# Fitting a minibinder to methylmalonyl-CoA/ethylmalonyl-CoA epimerase

The binder covers a surface of methylmalonyl-CoA/ethylmalonyl-CoA epimerase where strands bearing aromatic and aliphatic side chains meet a helix, with polar and positively charged residues nearby. The minibinder has 66 residues and three helices.

Target sequence: MNAEDLGFKLRHVGVAVPKLGPTTDALEALFGYKVVSGPFDDPIQKVSVNFLAKSDNDVAEIELIAPLSEDSPITAMLAKGGGAAYHLCFETSDIEQAVAHAKNSGCIIVSPPVPAVAFNGRRIAWIYTRSHQLFELVEAAI

Starting binder sequence: MRKLTMEQYEKLLDNVDAVADEFFENSDDPSAEEFVDFFLDNPDEFSGSDPGGLGFAYQIYLASQQ

Structure prediction before any mutation:
């Protein structure tokens, strides 16, 4: 299986922030972004998420991720310098084969595909590369 | 996968880059479970972590809690 058969499309950059509001406001004021989806509360990851794009009709380009509560594990990540961008998300037409492809390419698969609230139940998976990059995979809506 | 304590997660957040480099060099078929085992055996190196490494530590911690 090669990458061309898996329909990879870059979808968004994920940015961890202490609170959604201030950064959402800054992106709106500085660059004209709009919240096009969210907020979503994810009780498993203990985060709230906003998706932003330049237009209501655009696919989201920025995902803001903030702690849902003070005991969220993402709070510790933020304290260590969790940056403006900590992952890129790629959509794929076949998430099971995409995960197998990543595994065969030497990536660590953090977990098998699981449904995500922020994607209306579309499954996501997390992979980590030898070049120290975290990628999110999300299955296409079909 | 072995469950990480909060203290172990915080140590991982400080050390991802070097732990990951060493792990990848010594693994032909790396897995999350083997990475966690490797980290727990090598907790004392401070190397810093870039944003991808911090995100990886966060996702590994979540996976270990399931």
């Amino acid at each position: 299986m090669n990458a061309e058969d898996l329909g990879f499309k870059l979808r968004h950059v994920g940015v961890a922030v202490p609170k959604l509001g201030p950064t959402t406001d800054a992106l709106e004021a500085l660059f004209g972004y709009k919240v096009v989806s969210g907020p979503f509360d994810d009780p498993i990851q203990k985060v709230s998420v906003n998706f932003l794009a330049k237009s209501d009709n655009d696919v989201a380009e920025i995902e803001l991720i903030a702690p849902l509560s003070e005991d969220s594990p993402i709070t510790a990540m933020l304290a260590k310098g969790g940056g403006a961008a900590y992952h890129l998300c790629f959509e794929t037409s076949d998430i099971e084969q995409a995960v197998a492809h990543a595994k065969n390419s030497g990536c660590i698969i953090v977990s098998p595909p699981v449904p995500a609230v922020a994607f209306n139940g579309r499954r996501i998976a997390w992979i980590y590369t030898r070049s120290h990059q975290l990628f999110e995979l999300v299955e296409a809506a079909i | 996968m072995r469950k990480l304590t909060m203290e172990q997660y915080e140590k991982l957040l400080d050390n991802v880059d070097a732990v990951a480099d060493e792990f990848f060099e010594n693994s032909d078929d790396p897995s999350a479970e083997e990475f966690v085992d490797f980290f727990l055996d090598n907790p004392d190196e401070f190397s810093g972590s870039d944003p991808g490494g911090l995100g990886f530590a966060y996702q590994i911690y979540l996976a270990s809690q399931q």

All structures here are predicted, and every change in binding is a computational model's judgment of them, not a measurement. Each mutant is made from the current lead, the best design so far, beginning with the starting binder. Mutations are always in the binder.

## 1. Asp21Gln and Leu62Met

Problem: Asp21 in helix 1 hydrogen-bonds to target His132, and Leu62 in helix 3 rests against target Gln45 and Pro73. What do Asp21Gln and Leu62Met do?

Solution: By the model, binding is about as likely as before, so the starting design stays. Met62 keeps leucine's partners, while Gln21 loses the hydrogen bond. That bond may be dispensable, or new packing elsewhere may offset its loss.

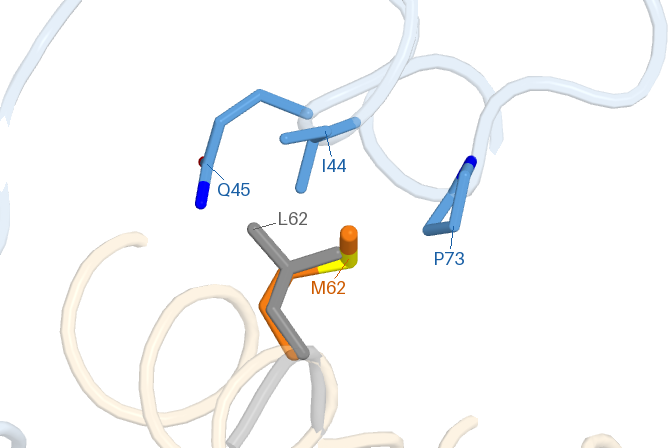
Leu62Met, with the old side chain gray, the new one orange and target Ile44, Gln45 and Pro73 blue. In every panel, a dashed line is a polar contact in that particular model; the text counts only contacts that most of the models share.

## 2. Tyr58Ala and Gln59Tyr

Problem: In helix 3, Tyr58 covers target Pro73, Ile74 and Met77, while Gln59 hydrogen-bonds to target Trp126. How do Tyr58Ala and Gln59Tyr fare?

Solution: The model rates this mutant less likely to bind, and it is dropped. It cannot be placed reliably on the target. Removing a ring from a hydrophobic patch is a plausible cause, though the bulkier Tyr59 may contribute.

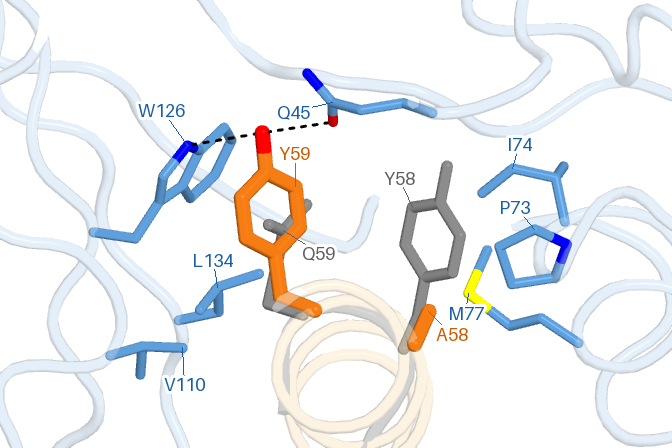
Tyr58Ala and Gln59Tyr with target Pro73, Ile74, Met77 and Trp126.

## 3. Glu10Trp and Ala63Asp

Problem: Glu10 in helix 1 grazes target Lys80, and Ala63 in helix 3 just reaches target Val110. Do Glu10Trp and Ala63Asp matter?

Solution: Predicted binding hardly moves, and the current lead stands. Trp10 only skims target Ala76 and Lys80. Asp63 gains a hydrogen bond to target Ser111 as binder Gln59 loses its bond to target Trp126, perhaps an even trade.

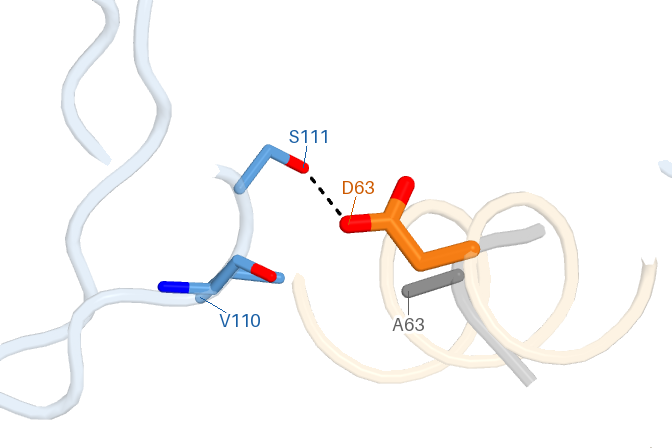
Ala63Asp with target Val110 and Ser111.

## 4. Phe24Leu and Ser31Lys

Problem: Phe24 in helix 1 nestles among target Ile108, Tyr128, Thr129 and Arg130, and its backbone hydrogen-bonds to that arginine. Loop residue Ser31 brushes target Lys103 and Ile108. What follows from Phe24Leu and Ser31Lys?

Solution: Binding becomes far less likely in the model, and neither mutation is kept. No dependable bound structure emerges. Leucine may fill the ring's site poorly, and Lys31 may be repelled by target Lys103.

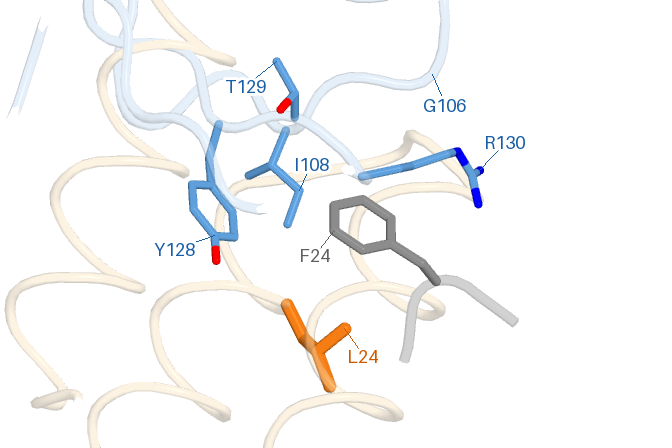
Phe24Leu, overlaid on the earlier design's pose, with target Ile108, Tyr128 and Arg130.

## 5. Gly55Tyr and Phe56Trp

Problem: In helix 3, Gly55 scarcely meets target Met77, Tyr86 and Leu134, while Phe56 lies on target Ile108, Val110 and Tyr128. What comes of Gly55Tyr and Phe56Trp?

Solution: The model finds little difference, leaving the current lead in place. Tyr55 packs against glycine's neighbors and also target Ile65, His87 and Trp126, while Trp56 adds target Leu134. The contacts do not explain why this extra packing brings no gain.

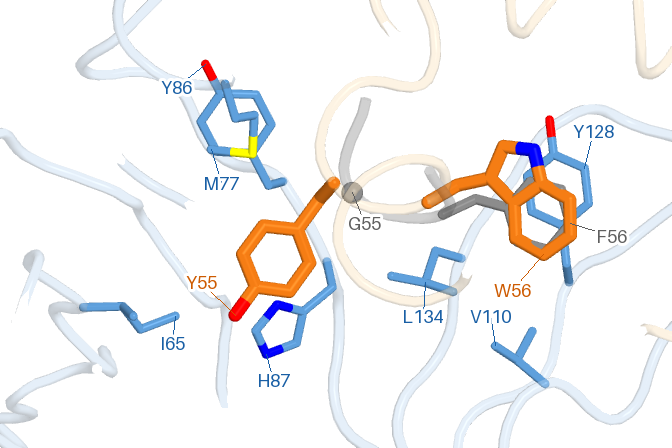
Gly55Tyr and Phe56Trp with target Met77, Tyr86, Tyr128 and Leu134.

## 6. Leu13Arg and Leu54Lys

Problem: Leu13 in helix 1 and Leu54 in helix 3 both contact target Met77 and Lys80, and Leu13 also meets target Ala76. What happens with Leu13Arg and Leu54Lys?

Solution: This pair is less likely to bind, by the model, and is discarded. Its position on the target is uncertain. Positive charges probably suit neither the methionine's nonpolar surface nor the lysine beside it.

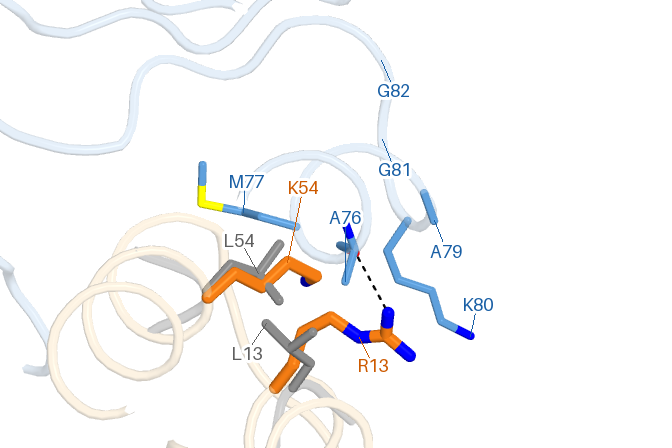
Leu13Arg and Leu54Lys with target Ala76, Met77 and Lys80.

## 7. Gly55Ala and Tyr58Phe

Problem: Gly55 sits loosely by target Met77, Tyr86 and Leu134. One helical turn away, Tyr58 covers target Pro73, Ile74 and Met77. How do Gly55Ala and Tyr58Phe perform?

Solution: The mutant is more likely to bind, by the model, and becomes the current lead. Ala55 packs against target Tyr86 and Leu134, and Phe58 adds that tyrosine to the old ring's partners. Alanine may steady the helix, and losing the hydroxyl may help the ring settle into nonpolar surroundings. Either mutation could be responsible.

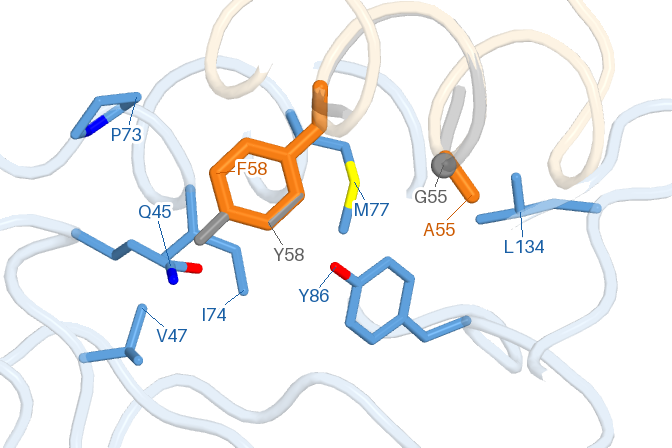
Gly55Ala and Tyr58Phe with target Pro73, Met77, Tyr86 and Leu134.

## 8. Ala55Phe and Leu62Gln

Problem: Ala55 now touches target Tyr86 and Leu134, and Leu62 touches target Gln45. What is the effect of Ala55Phe and Leu62Gln?

Solution: The computed likelihood of binding falls, so both are left behind. Yet Phe55 reaches further target residues, including Ala16, Ile65 and His87, and Gln62 hydrogen-bonds to the backbone of target Gln45. These contacts leave the decline unexplained. As in mutant 5, a ring at position 55 adds contacts without an overall benefit.

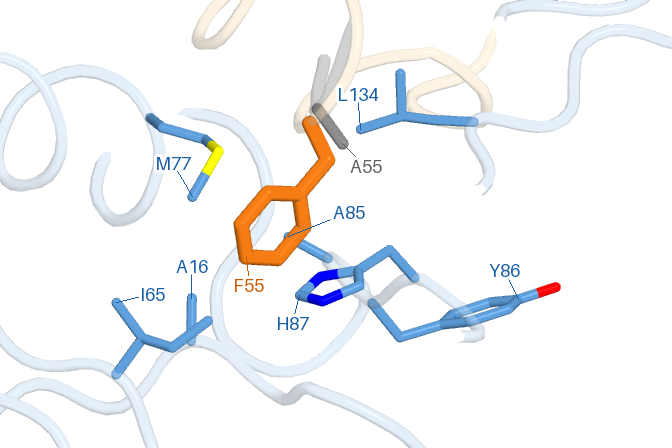
Ala55Phe with target Ala16, Ile65, Tyr86, His87 and Leu134.

## 9. Tyr9Ala and Phe58Ser

Problem: Tyr9 in helix 1 leans on target Pro73 and hydrogen-bonds to its backbone. Phe58 spans target Pro73, Ile74, Met77 and Tyr86. Where do Tyr9Ala and Phe58Ser leave the design?

Solution: It is far less likely to bind in the model, which finds no trustworthy placement, and the current lead holds. The small replacements probably leave the hydrophobic patch around target Pro73 uncovered.

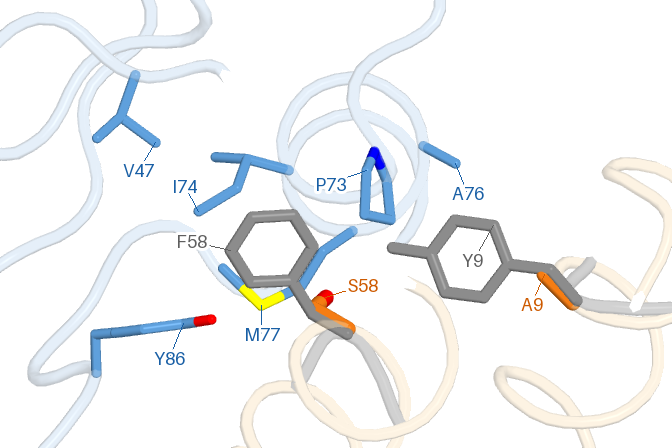
Tyr9Ala and Phe58Ser with target Pro73, Ile74, Met77 and Tyr86.

## 10. Ser31Thr and Gly52Glu

Problem: In the binder's loops, Ser31 brushes target Lys103 and Ile108, and Gly52 grazes target Tyr128, His132 and Leu134. What do Ser31Thr and Gly52Glu change?

Solution: The model judges binding more likely, making this the current lead. Thr31 remains a glancing contact, while Glu52 lies against target Gln133. That contact or stiffer loops might help, although the backbone of binder Pro30 loses its hydrogen bond to target Lys103.

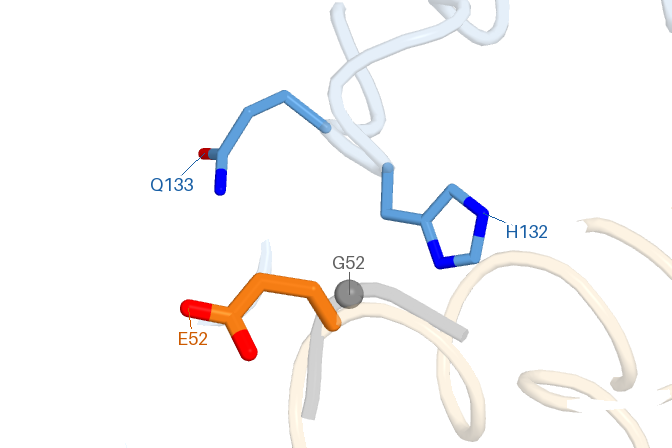
Gly52Glu with target His132 and Gln133.

## 11. Gly53Asn and Gln59Arg

Problem: Loop residue Gly53 just reaches target Tyr128. Gln59 contacts target Trp126 and Leu134, hydrogen-bonding to the tryptophan. How do Gly53Asn and Gln59Arg fare?

Solution: Predicted to be more likely to bind, this mutant takes over as the current lead. Asn53 packs against target Tyr128 and hydrogen-bonds to it. Arg59 keeps glutamine's packing but bonds instead to target Gln45 and Tyr86. Its long chain seems suited to crossing nonpolar surface to reach polar partners, though the gain belongs to the pair.

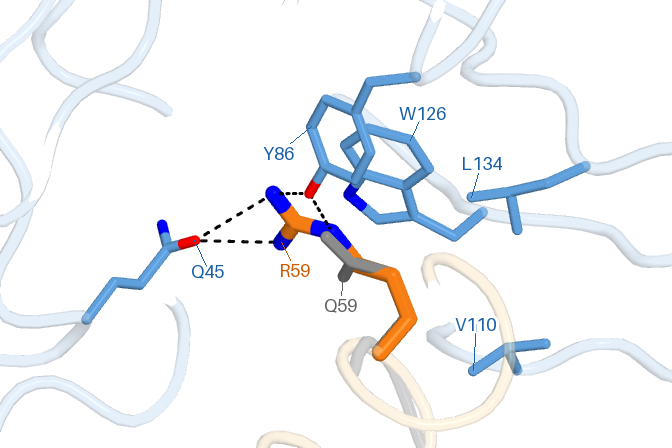
Gln59Arg with target Gln45, Tyr86, Trp126 and Leu134.

## 12. Asn53Ser and Phe58Tyr

Problem: Asn53 engages target Tyr128, and Phe58 covers target Pro73, Ile74, Met77 and Tyr86. What results from Asn53Ser and Phe58Tyr?

Solution: Binding is less likely, by the model, and the current lead remains. Ser53 keeps the hydrogen bond to target Tyr128 but loses the packing, and Tyr58 loses target Tyr86. New contacts with target His132 apparently fail to compensate.

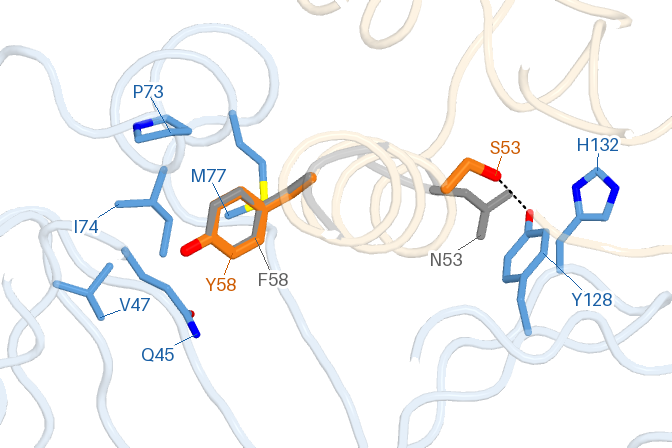
Asn53Ser and Phe58Tyr with target Pro73, Met77, Tyr128 and His132.

## 13. Ala32Phe and Leu54Ile

Problem: Ala32 in helix 2 skims target Ile108, Ile109 and Val110, while Leu54 rests on target Met77 and Lys80. What do Ala32Phe and Leu54Ile do?

Solution: They make binding less likely in the model and are not kept. Phe32 packs against target Ile108 and Val110, and Ile54 retains leucine's partners, but binder Asn53 loses its hold on target Tyr128. Isoleucine branches close to the backbone and may shift the adjoining loop.

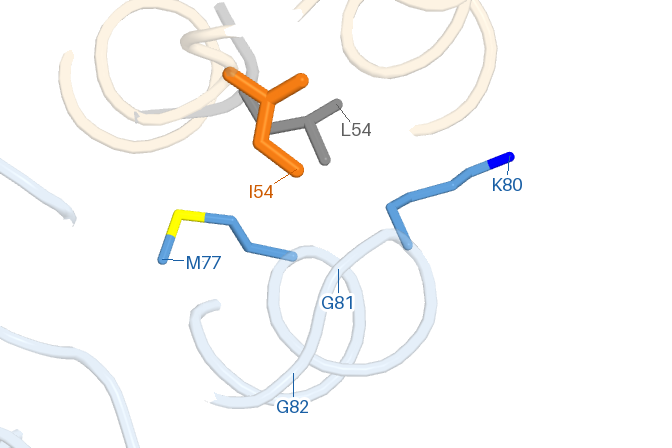
Leu54Ile with target Met77, Lys80, Gly81 and Gly82.

## 14. Leu54Ile and Arg59Pro

Problem: Leu54 contacts target Met77 and Lys80, and Arg59 hydrogen-bonds to target Gln45 and Tyr86. What happens when Leu54Ile accompanies Arg59Pro?

Solution: The modelled chance of binding drops, and the current lead stays. Pro59 touches target Val110 and Leu134 but forfeits arginine's hydrogen bonds and may distort helix 3. Ile54 adds target Gly82, yet binder Asn53 again parts from target Tyr128, suggesting that the shared isoleucine disturbs this contact.

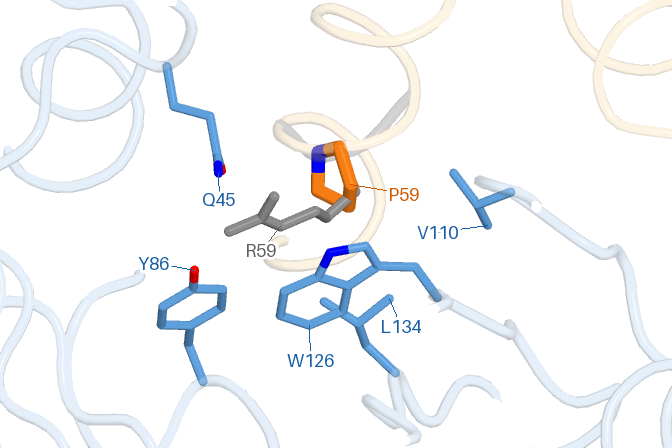
Arg59Pro with target Gln45, Tyr86, Val110 and Leu134.

## 15. Leu13Glu and Phe24Leu

Problem: Leu13 meets target Ala76, Met77 and Lys80, while Phe24 sits among target Ile108, Tyr128, Thr129, Arg130 and His132. How do Leu13Glu and Phe24Leu perform?

Solution: The model considers this mutant far less likely to bind, and it is set aside. Glu13 forms a salt bridge with target Lys80 but loses the other partners, and Leu24 retains only target Ile108 and Arg130. Lost packing at both sites probably outweighs the charge pair and new backbone hydrogen bonds to target Ile109.

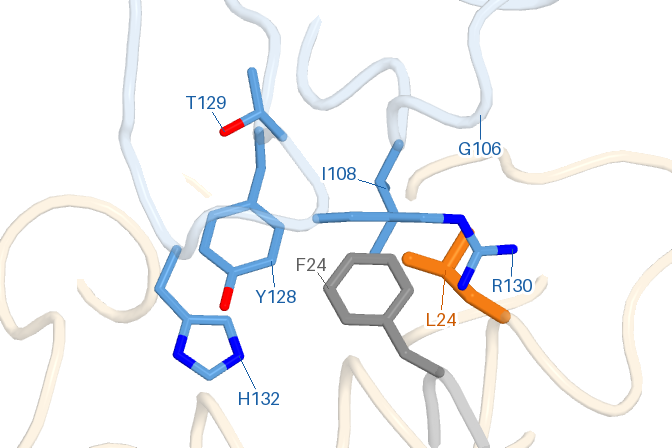
Phe24Leu with target Ile108, Tyr128, Thr129, Arg130 and His132.

## 16. Phe24Glu and Leu62Thr

Problem: Phe24 fills the site by target Ile108, Tyr128 and Arg130, and Leu62 touches target Gln45. What follows from Phe24Glu and Leu62Thr?

Solution: By the model, binding is far less likely, and neither mutation carries forward. Thr62 keeps its partner, but Glu24 touches only target Arg130. Every mutant lacking Phe24 suffers a large predicted loss, which points to the ring, though it is never changed alone.

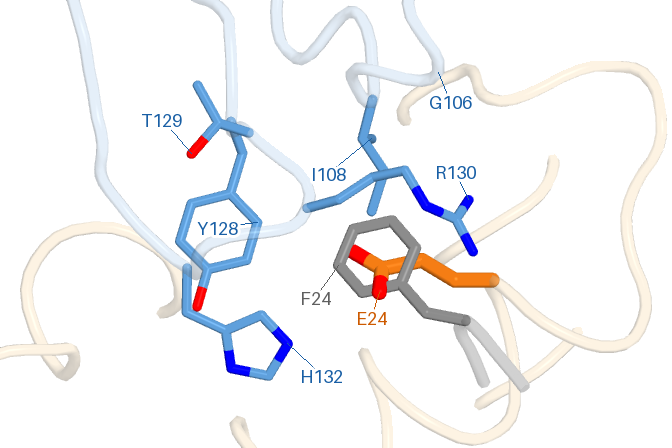
Phe24Glu with target Ile108, Tyr128, Arg130 and His132.

## 17. Glu10Lys and Leu54Phe

Problem: Glu10 grazes target Ala76 and Lys80, and Leu54 lies on target Met77 and Lys80. What comes of Glu10Lys and Leu54Phe?

Solution: The mutant is about equally likely to bind in the model, so the current lead is retained. Lys10 packs against target Ala76, and Phe54 keeps leucine's partners, suggesting that this position has room for a ring.

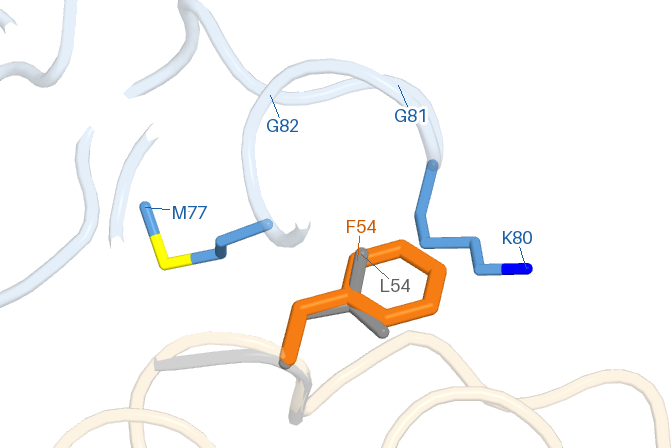
Leu54Phe with target Met77, Lys80, Gly81 and Gly82.

## What this target wants from a binder

The best design is mutant 11, which carries Ser31Thr, Gly52Glu, Gly53Asn, Gly55Ala, Tyr58Phe and Gln59Arg. The model places it confidently and rates it far more likely to bind than the starting binder.

Final binder sequence: MRKLTMEQYEKLLDNVDAVADEFFENSDDPTAEEFVDFFLDNPDEFSGSDPENLAFAFRIYLASQQ

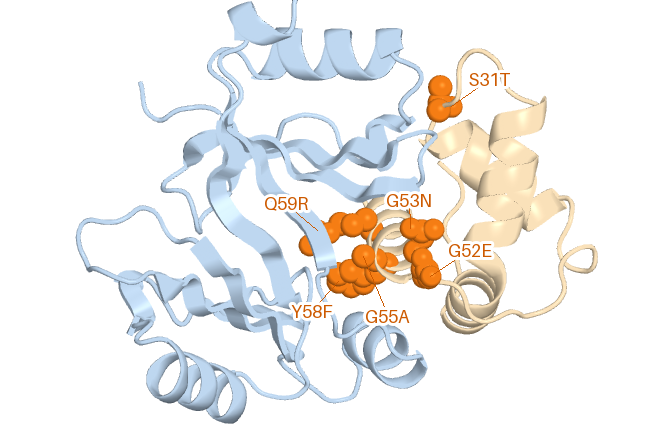
The final complex, with the target pale blue, the binder pale orange and side chains that differ from the start as orange spheres.

The predictions favor aromatic cover at two sites: binder Phe24 beside target Ile108, Tyr128 and Arg130, and binder Phe58 and Tyr9 around target Pro73. Binder Leu13 and Leu54 supply nonpolar packing against target Met77 and Lys80, with phenylalanine apparently tolerated at 54. Alanine suffices at binder position 55.

The favored polar side chains both pack and hydrogen-bond: binder Asn53 at target Tyr128, and binder Arg59 reaching across target Trp126 and Leu134 to Gln45 and Tyr86. The roles of binder Thr31 and Glu52 are less clear.

Since all mutations come in pairs, preferences at single positions remain inferences. With that caution, the predictions argue against removing the binder's rings at 9, 24 and 58, placing charges at 13 or 54, or using isoleucine at 54 or proline at 59. They also give no reason to add bulk merely to touch more of the target.